Mutating a Minibinder Against a DUF3261 Domain-Containing Protein

Target, a DUF3261 domain-containing protein from Thalassotalea: MQRYIAIIFSILLLSCSAIQQTTKVSIAKGVVLNLLPNEVGVKYYEQALLTVIQQNQQYNMLVNTQYSQGKLAIVAVSLQGMPLFELTRDVVGNVNIKRYIPLDIDPAHMLADMQLIQLPADKLSLQLSGGRLIENQNAINKHRTIYFHQQPVIEITYLENVTEFHHLQRQYKMTIKKIKAD

Starting binder, 67 residues: MSAAAKEELERMLEAFERSFIRQSKEIFKEANADDADFDEVLEAIRNQARDMWKKYLKIQKHIKKNQ

Here is the predicted structure of the unmutated complex.
């Protein structure tokens, strides 16, 4: 089996700044998301197999997400257990990232992508500036598109067990497969 | 390496990955049932990943010795 970890480094070099900004995130040219705070009193634990696709290369990681006590932790590892990064957000919204490999990843952009995937469209729309969120649902699929003017910049498709995230401006895809409890 | 040996190695690595995913899931299942402390759950996830990575490295070292 191939070593995906060194190749993950090349994808993450597209991060722009190492500055820890947790309030406003430029999610695409002309589009800003005000990050929503951690909800107090919410508790959940989620595991996902994250596949990142960029430049015809595929990278896999297991992502463990903990939300409890008004705090967030994201622990990402390779499928073989190699630590990749940890991201935490404390009760007042301070974000910290610990990198185990040389990653140029912006934690604020990671949180923004997570919120765009997970939060209700009406809450996200209130926090978007310069962009517009359109969500359509049929009997089978839900589809969410972020626009700058008339141009789609981010597309999210919700399938039964898989979410596909496609950043059209920055040209990466993520496939998020939630690992169901037995 | 022969084609048969390569297929067996791939099977072993797939089984390893499935076991890792299952063990990580059990940590969260127990944490939810027990109303576990945030920092304790975080440390449990860290420790499980570290242990699995150590095991993986031992497998890789053994494979290199047999080449």
């Amino acid at each position: 089996m191939q070593r995906y970890i060194a190749i993950i480094f090349s994808i993450l070099l597209l991060s722009c700044s190492a500055i820890q900004q947790t309030t406003k995130v430029s999610i695409a040219k002309g589009v800003v998301l005000n990050l929503l705070p951690n909800e107090v009193g919410v508790k959940y634990y989620e595991q996902a197999l994250l596949t990142v696709i960029q430049q015809n290369q595929q990278y896999n990681m297991l992502v463990n997400t903990q939300y409890s006590q008004g705090k967030l932790a994201i622990v990402a590892v390779s499928l073989q257990g190699m630590p990749l990064f940890e991201l935490t957000r404390d009760v007042v919204g301070n974000v910290n990232i610990k990198r185990y490999i040389p990653l140029d990843i912006d934690p604020a952009h990671m949180l923004a992508d997570m919120q765009l995937i997970q939060l209700p469209a009406d809450k996200l729309s209130l926090q978007l500036s310069g962009g517009r969120l359109i969500e359509n649902q049929n009997a089978i699929n839900k589809h969410r598109t972020i626009y700058f003017h008339q141009q789609p910049v981010i597309e999210i498709t919700y399938l039964e067990n898989v979410t596909e995230f496609h950043h059209l401006q920055r040209q990466y895809k993520m496939t998020i497969k939630k690992i169901k409890a037995d | 390496m022969s084609a048969a040996a390569k297929e067996e190695l791939e099977r072993m690595l797939e089984a390893f990955e499935r076991s890792f995913i299952r063990q990580s899931k059990e940590i969260f299942k127990e944490a939810n049932a027990d109303d576990a402390d945030f920092d304790e759950v975080l440390e449990a996830i860290r420790n499980q990943a570290r242990d699995m990575w150590k095991k993986y490295l031992k497998i890789q070292k053994h494979i290199k010795k047999n080449q």

The site lies across the target's strands, including Tyr45, Gln47, Leu62, Val77 and Glu86, and nearby loops, including Leu79 to Met82. The binder meets it with two helices joined by a loop. Structures and outcomes here are computed predictions, not laboratory measurements. Each trial mutates the best binder so far, called the template, and is compared with it.

Trial 1 puts glycine in place of Ala36 and tyrosine in place of Phe38. The pair is predicted to be strongly affinity-reducing. No reliable pose emerges. In the template, Phe38 of helix 2 nestles among target Gln66, Ser68, Lys71, Leu72 and Ala73. A hydroxyl may crowd this pocket, or glycine may loosen the binder's loop.

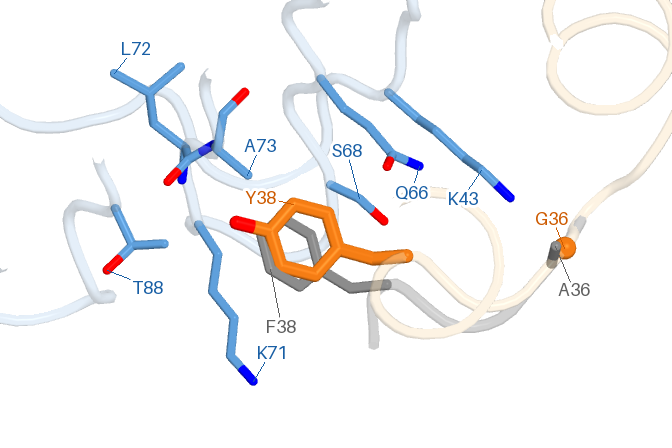
Tyr38 and Gly36 near target Lys43, Gln66, Lys71 and Ala73, with old side chains gray, new ones orange and target residues blue. Throughout, dashed lines are the polar contacts of just the one model drawn; the description keeps to bonds found in a majority of the models.

Trial 2 puts histidine in place of Ser24, arginine in place of Lys25 and valine in place of Ile45. Think of this as a large predicted downgrade to binding. The pose becomes uncertain. Ser24 and Lys25 had made backbone hydrogen bonds to target Gln47, Lys25 had paired with target Asp182, and Ile45 had rested on target Asn64 and Val75. Added bulk in helix 1 or lost reach in helix 2 could be responsible.

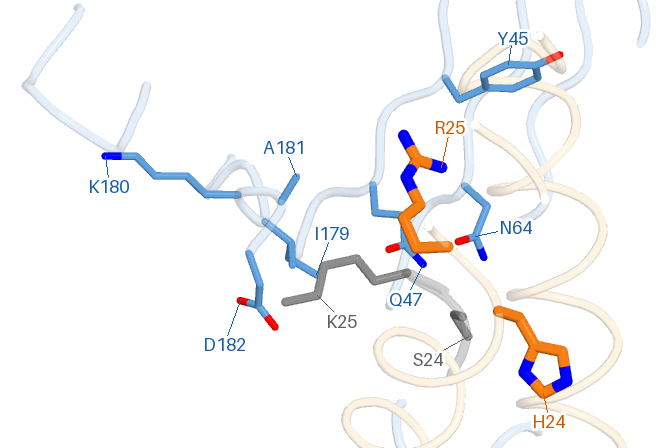
Arg25 and His24, overlaid on the template's pose, near target Gln47, Ile179 and Asp182.

Trial 3 puts glutamate in place of Asp37 and phenylalanine in place of Tyr56. The modelled interface is much less stable. The binder finds no dependable placement, although Asp37 only grazed the target and phenylalanine retains the ring that lay against target Gln80. The contacts do not explain so large an effect.

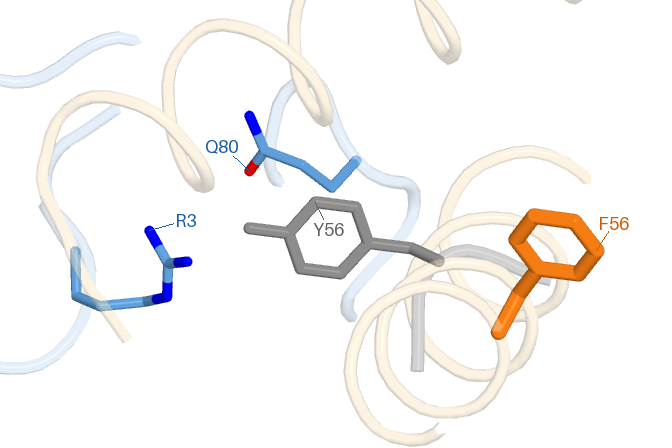
Phe56, overlaid on the template's pose, with target Arg3 and Gln80.

Trial 4 puts tyrosine in place of Lys25 and phenylalanine in place of Asn32. The predicted strength of binding shrinks sharply. Again there is no trustworthy pose. Tyrosine cannot reproduce the salt bridge to target Asp182, and phenylalanine brings a large ring to where the smaller Asn32 touched target Tyr45. Either could matter.

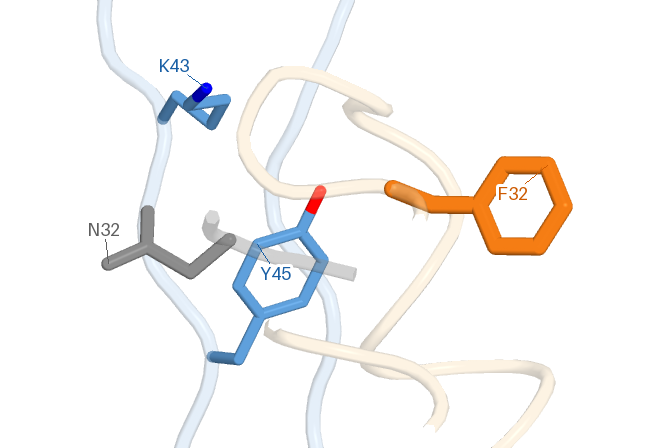
Phe32, overlaid on the template's pose, with target Lys43 and Tyr45.

Trial 5 puts asparagine in place of Glu17 and valine in place of Ala49. Predicted binding is much higher. Glu17 in helix 1 had touched target Leu79 and hydrogen-bonded to target Gln80, whereas Asn17 makes no lasting contact. In helix 2, Val49 packs against target Val77 and Pro83, improving on alanine's faint touch. Binder Ile27, Phe28 and Ala33 also gain contacts with target Tyr45, Ala181 and Lys43, respectively, while some others lapse. Either mutation may help the helices settle, and both enter the template.

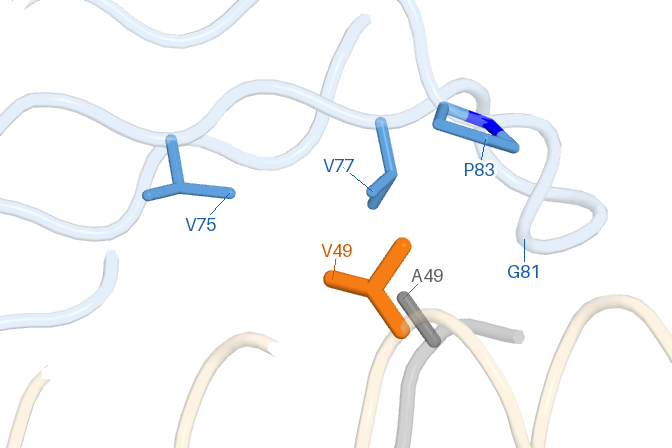
Valine in place of Ala49, with target Val75, Val77, Gly81 and Pro83.

Trial 6 puts threonine in place of Ser24 and tyrosine in place of Arg46. Following these mutations, predicted binding is greatly reduced. Thr24 packs against target Gln47 and Asn64 but lacks serine's hydrogen bond to Gln47. Tyr46 leans on target Glu86, replacing a salt bridge, though it also removes a positive charge near target Lys98. The pose shifts, suggesting that these polar links help position the binder.

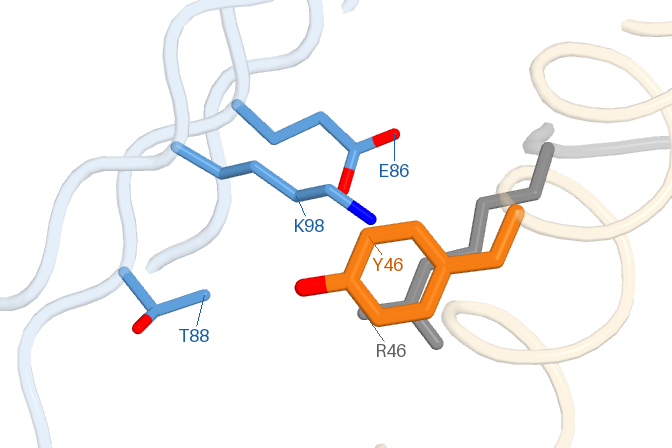
Tyrosine in place of Arg46, with target Glu86, Thr88 and Lys98.

Trial 7 puts methionine in place of Phe20, glutamine in place of Asn32 and tyrosine in place of Phe38. The set is predicted to be affinity-reducing. Met20 only brushes target Leu62, which the ring had packed against, and position 32 stays marginal. Tyr38 keeps the pocket contacts and adds a hydrogen bond to the backbone of target Leu72. Tyrosine can therefore fit here, and lost packing at position 20 is a plausible cause.

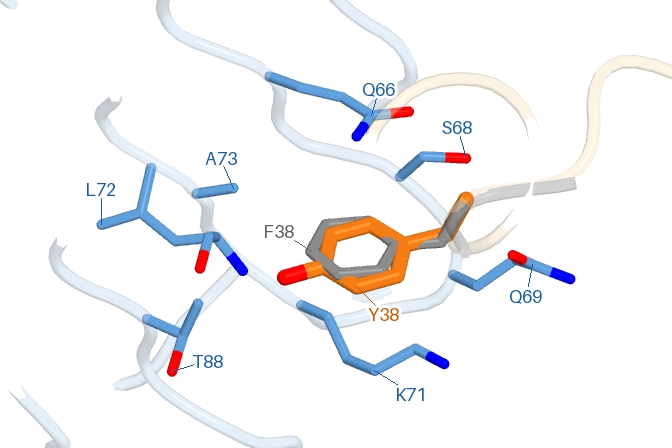
Tyrosine in place of Phe38, with target Gln66, Ser68, Lys71, Leu72 and Ala73.

Trial 8 puts tyrosine in place of Phe20, serine in place of Asp37 and histidine in place of Tyr56. These amount to a predicted downgrade to binding. Tyr20 keeps target Leu62, reaches Val77 and hydrogen-bonds to Asn64, while position 37 remains peripheral. However, His56 loses the packing on target Gln80, and the contacts gained by binder Ile27, Phe28 and Ala33 disappear. A new hydrogen bond need not repay losses elsewhere.

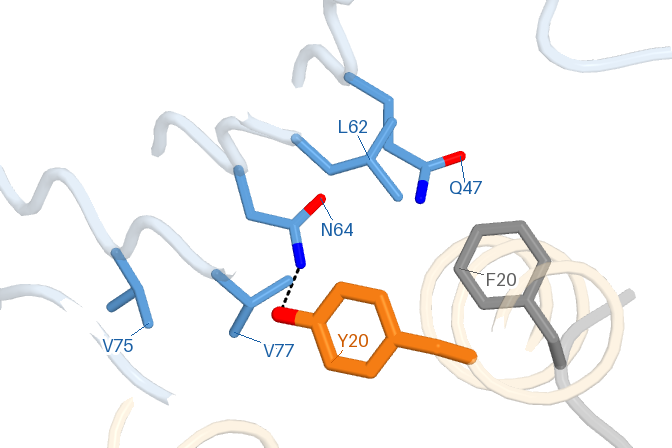
Tyrosine in place of Phe20, with target Leu62, Asn64 and Val77.

Trial 9 puts arginine in place of Phe28, histidine in place of Gln48 and aspartate in place of Val49. The modelled interface is about as stable as before. Arg28 still lies on target Tyr45 and trades other packing for a salt bridge to Glu46 and a hydrogen bond to the Ile179 backbone. His48 hardly engages, and Asp49 keeps target Val77 but loses Pro83. Polar gains may offset lost packing, and the template is unchanged.

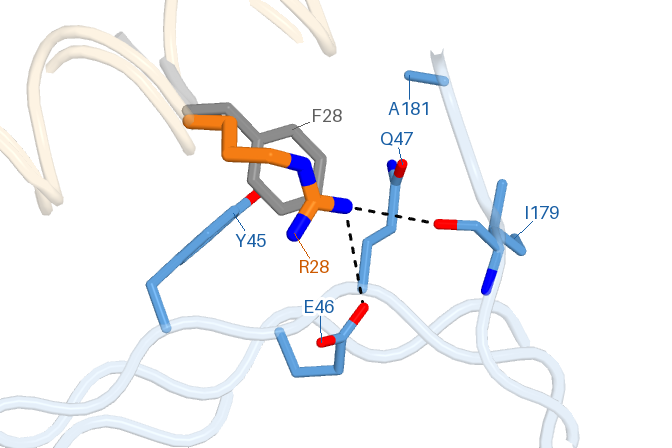
Arginine in place of Phe28, with target Tyr45, Glu46 and Ile179.

Trial 10 puts lysine in place of Asn17, alanine in place of Val49 and histidine in place of Lys55. The predicted strength of binding grows. Positions 17 and 55 make no persistent target contact before or after, and Ala49 retains target Val77 while releasing Pro83. Binder Met52 gains packing on target Leu62 and Gln80, and binder Trp53 forms a backbone-to-backbone hydrogen bond with Gln80. Helix 2 may sit more snugly, though no single mutation can be credited. This variant becomes the template.

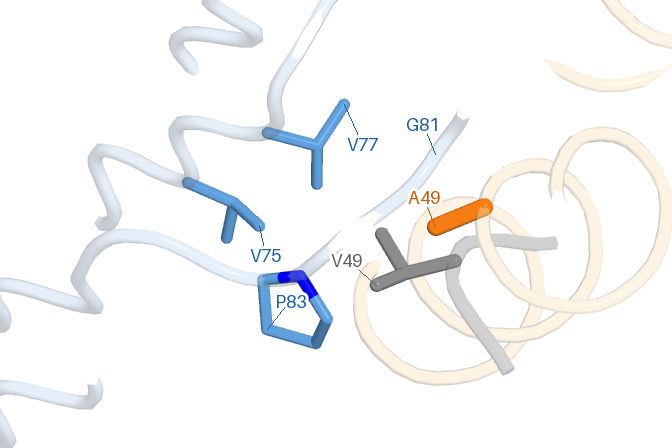
Alanine in place of Val49, with target Val75, Val77, Gly81 and Pro83.

Trial 11 puts tryptophan in place of Phe38 and tyrosine in place of Gln48. Predicted binding is much lower. Trp38 loses the backbone hydrogen bond to target Gln69 and the packing on Leu72. Tyr48 gives up glutamine's hydrogen bond to target Gln47, and binder Ala49 and Met52 lose contacts too. The larger rings may hold helix 2 away from the surface.

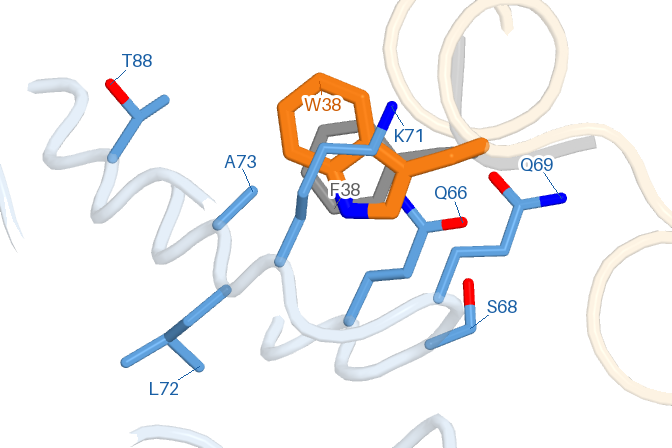
Tryptophan in place of Phe38, with target Gln66, Gln69, Leu72 and Ala73.

Trial 12 puts tyrosine in place of Phe20 and proline in place of Asn32. With this pair, predicted binding is greatly reduced. Tyr20 stays on target Leu62 but exchanges Ile179 for Val77, and Pro32 only skims the target. As in trial 8, binder Ile27 leaves target Tyr45 and binder Phe28 leaves Ala181. The repetition suggests that tyrosine displaces helix 1, while proline may also distort its end.

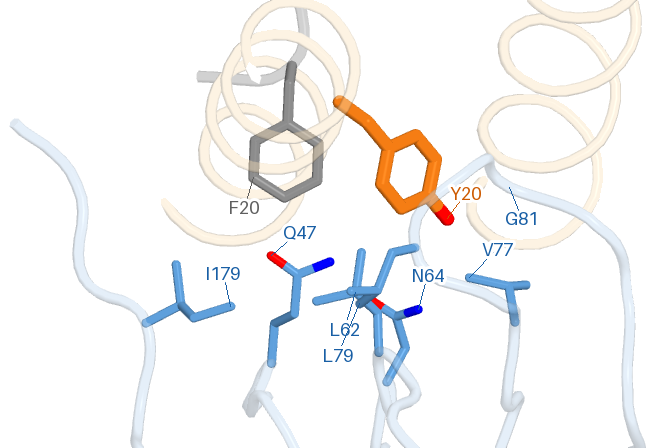
Tyrosine in place of Phe20, with target Leu62, Val77 and Ile179.

Trial 13 puts isoleucine in place of Phe28 and glycine in place of Ala49. The pair is predicted to be roughly affinity-neutral. Ile28 keeps target Tyr45 but loses Gln47 and Ala181. Gly49 draws back from target Val77, which binder Met52 now covers, perhaps in compensation. As in trial 9, position 28 seems able to do without a ring. The template stays.

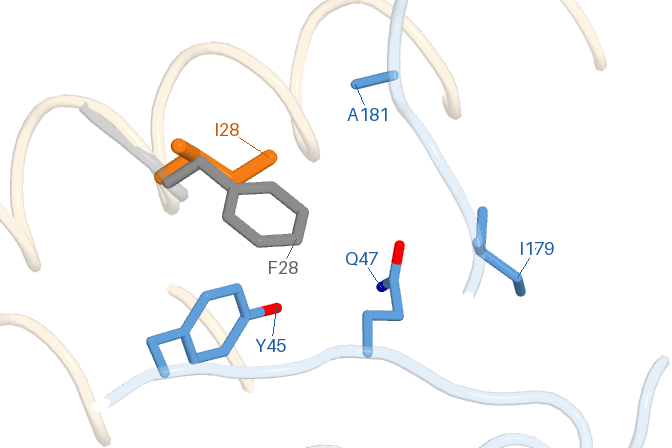
Isoleucine in place of Phe28, with target Tyr45, Gln47 and Ala181.

Trial 14 puts proline in place of Phe20, glutamine in place of Val41 and glutamine in place of Ala49. Think of these as a severe predicted downgrade to binding. No convincing pose remains. Proline removes the ring from target Leu62 and Ile179 and may kink helix 1. The glutamines bring longer, polar side chains to where compact ones met target Gln66 and Val77.

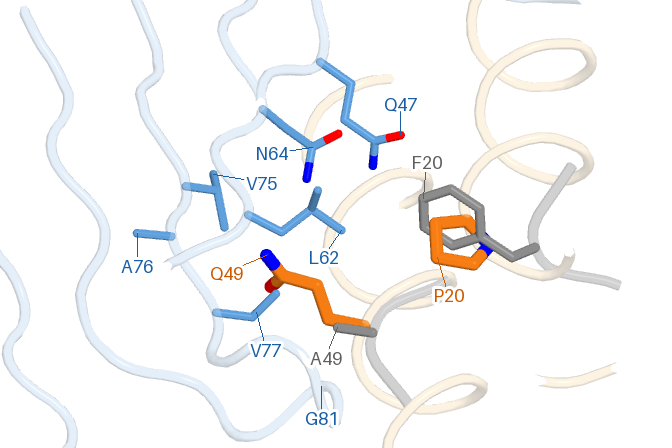
Gln49 and Pro20, with target Leu62, Val75, Val77 and Gly81.

Trial 15 puts methionine in place of Phe28, arginine in place of Val41 and phenylalanine in place of Arg46. The modelled interface is far less stable. The binder cannot be placed with confidence. Since position 28 has accepted other substitutions, likelier causes are the lost salt bridge to target Glu86 or arginine crowding target Gln66.

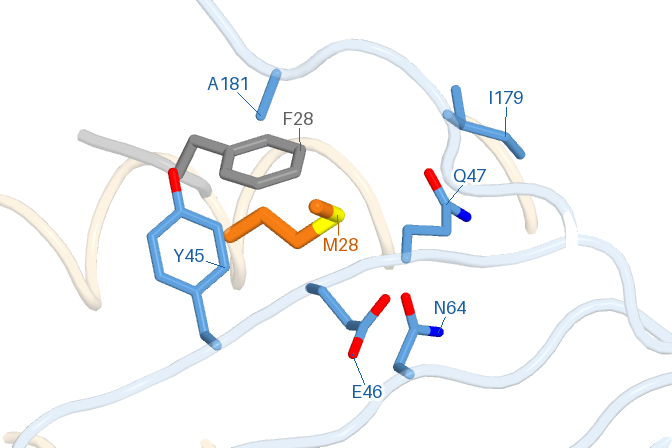
Methionine in place of Phe28, with target Tyr45, Gln47 and Ala181.

Trial 16 puts glycine in place of Ala31, serine in place of Asp34 and glycine in place of Ala36. The predicted strength of binding falls steeply. The pose is unresolved. Ala31 had packed on target Tyr45, while the two loop residues only grazed target Lys43. The glycines may make the turn between the helices too flexible.

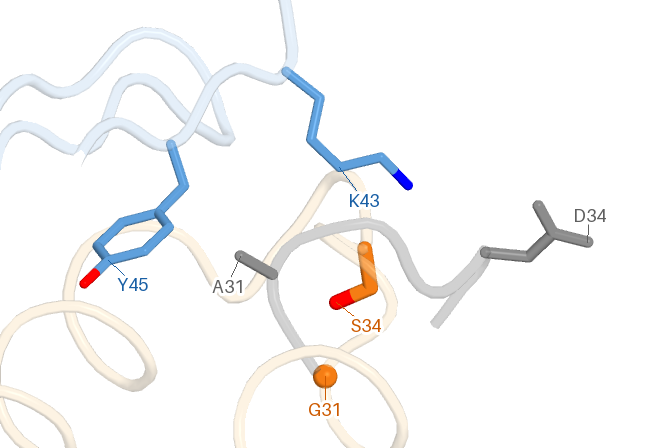
Gly31 and Ser34, overlaid on the template's pose, with target Lys43 and Tyr45.

The best design overall is that of trial 10, with a confidently modelled interface and far better predicted binding than the start. It carries lysine in place of Glu17 and histidine in place of Lys55, with position 49 back at alanine. Neither new residue touches the target steadily, so the gain is probably indirect.

Final binder: MSAAAKEELERMLEAFKRSFIRQSKEIFKEANADDADFDEVLEAIRNQARDMWKHYLKIQKHIKKNQ

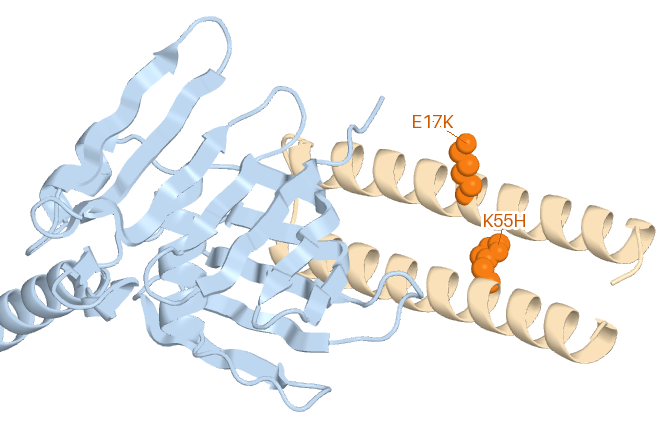
The whole final complex, with the target pale blue, the binder pale orange and side chains that differ from the start as orange spheres.

Against this target, the predictions favor phenylalanine at binder position 20, on target Leu62 and Ile179, and at position 38, in the pocket around target Gln66 and Ala73. They favor nonpolar packing from binder Ile27 and Ala31 on target Tyr45, compact Val41 and Ile45 along the strands, and Met52, Trp53 and Tyr56 around target Gln80. The preferred polar partners are binder Ser24 and Gln48 for target Gln47, and binder Arg46 for target Glu86, with Lys25 retained beside target Asp182. Position 28 tolerates varied side chains that still reach target Tyr45, and position 49 accepts several short ones. The predictions disfavor glycine around the binder's loop, proline in helix 1, rings at positions 46 and 32, and larger rings at 20 and 38, although each was tested only alongside other mutations.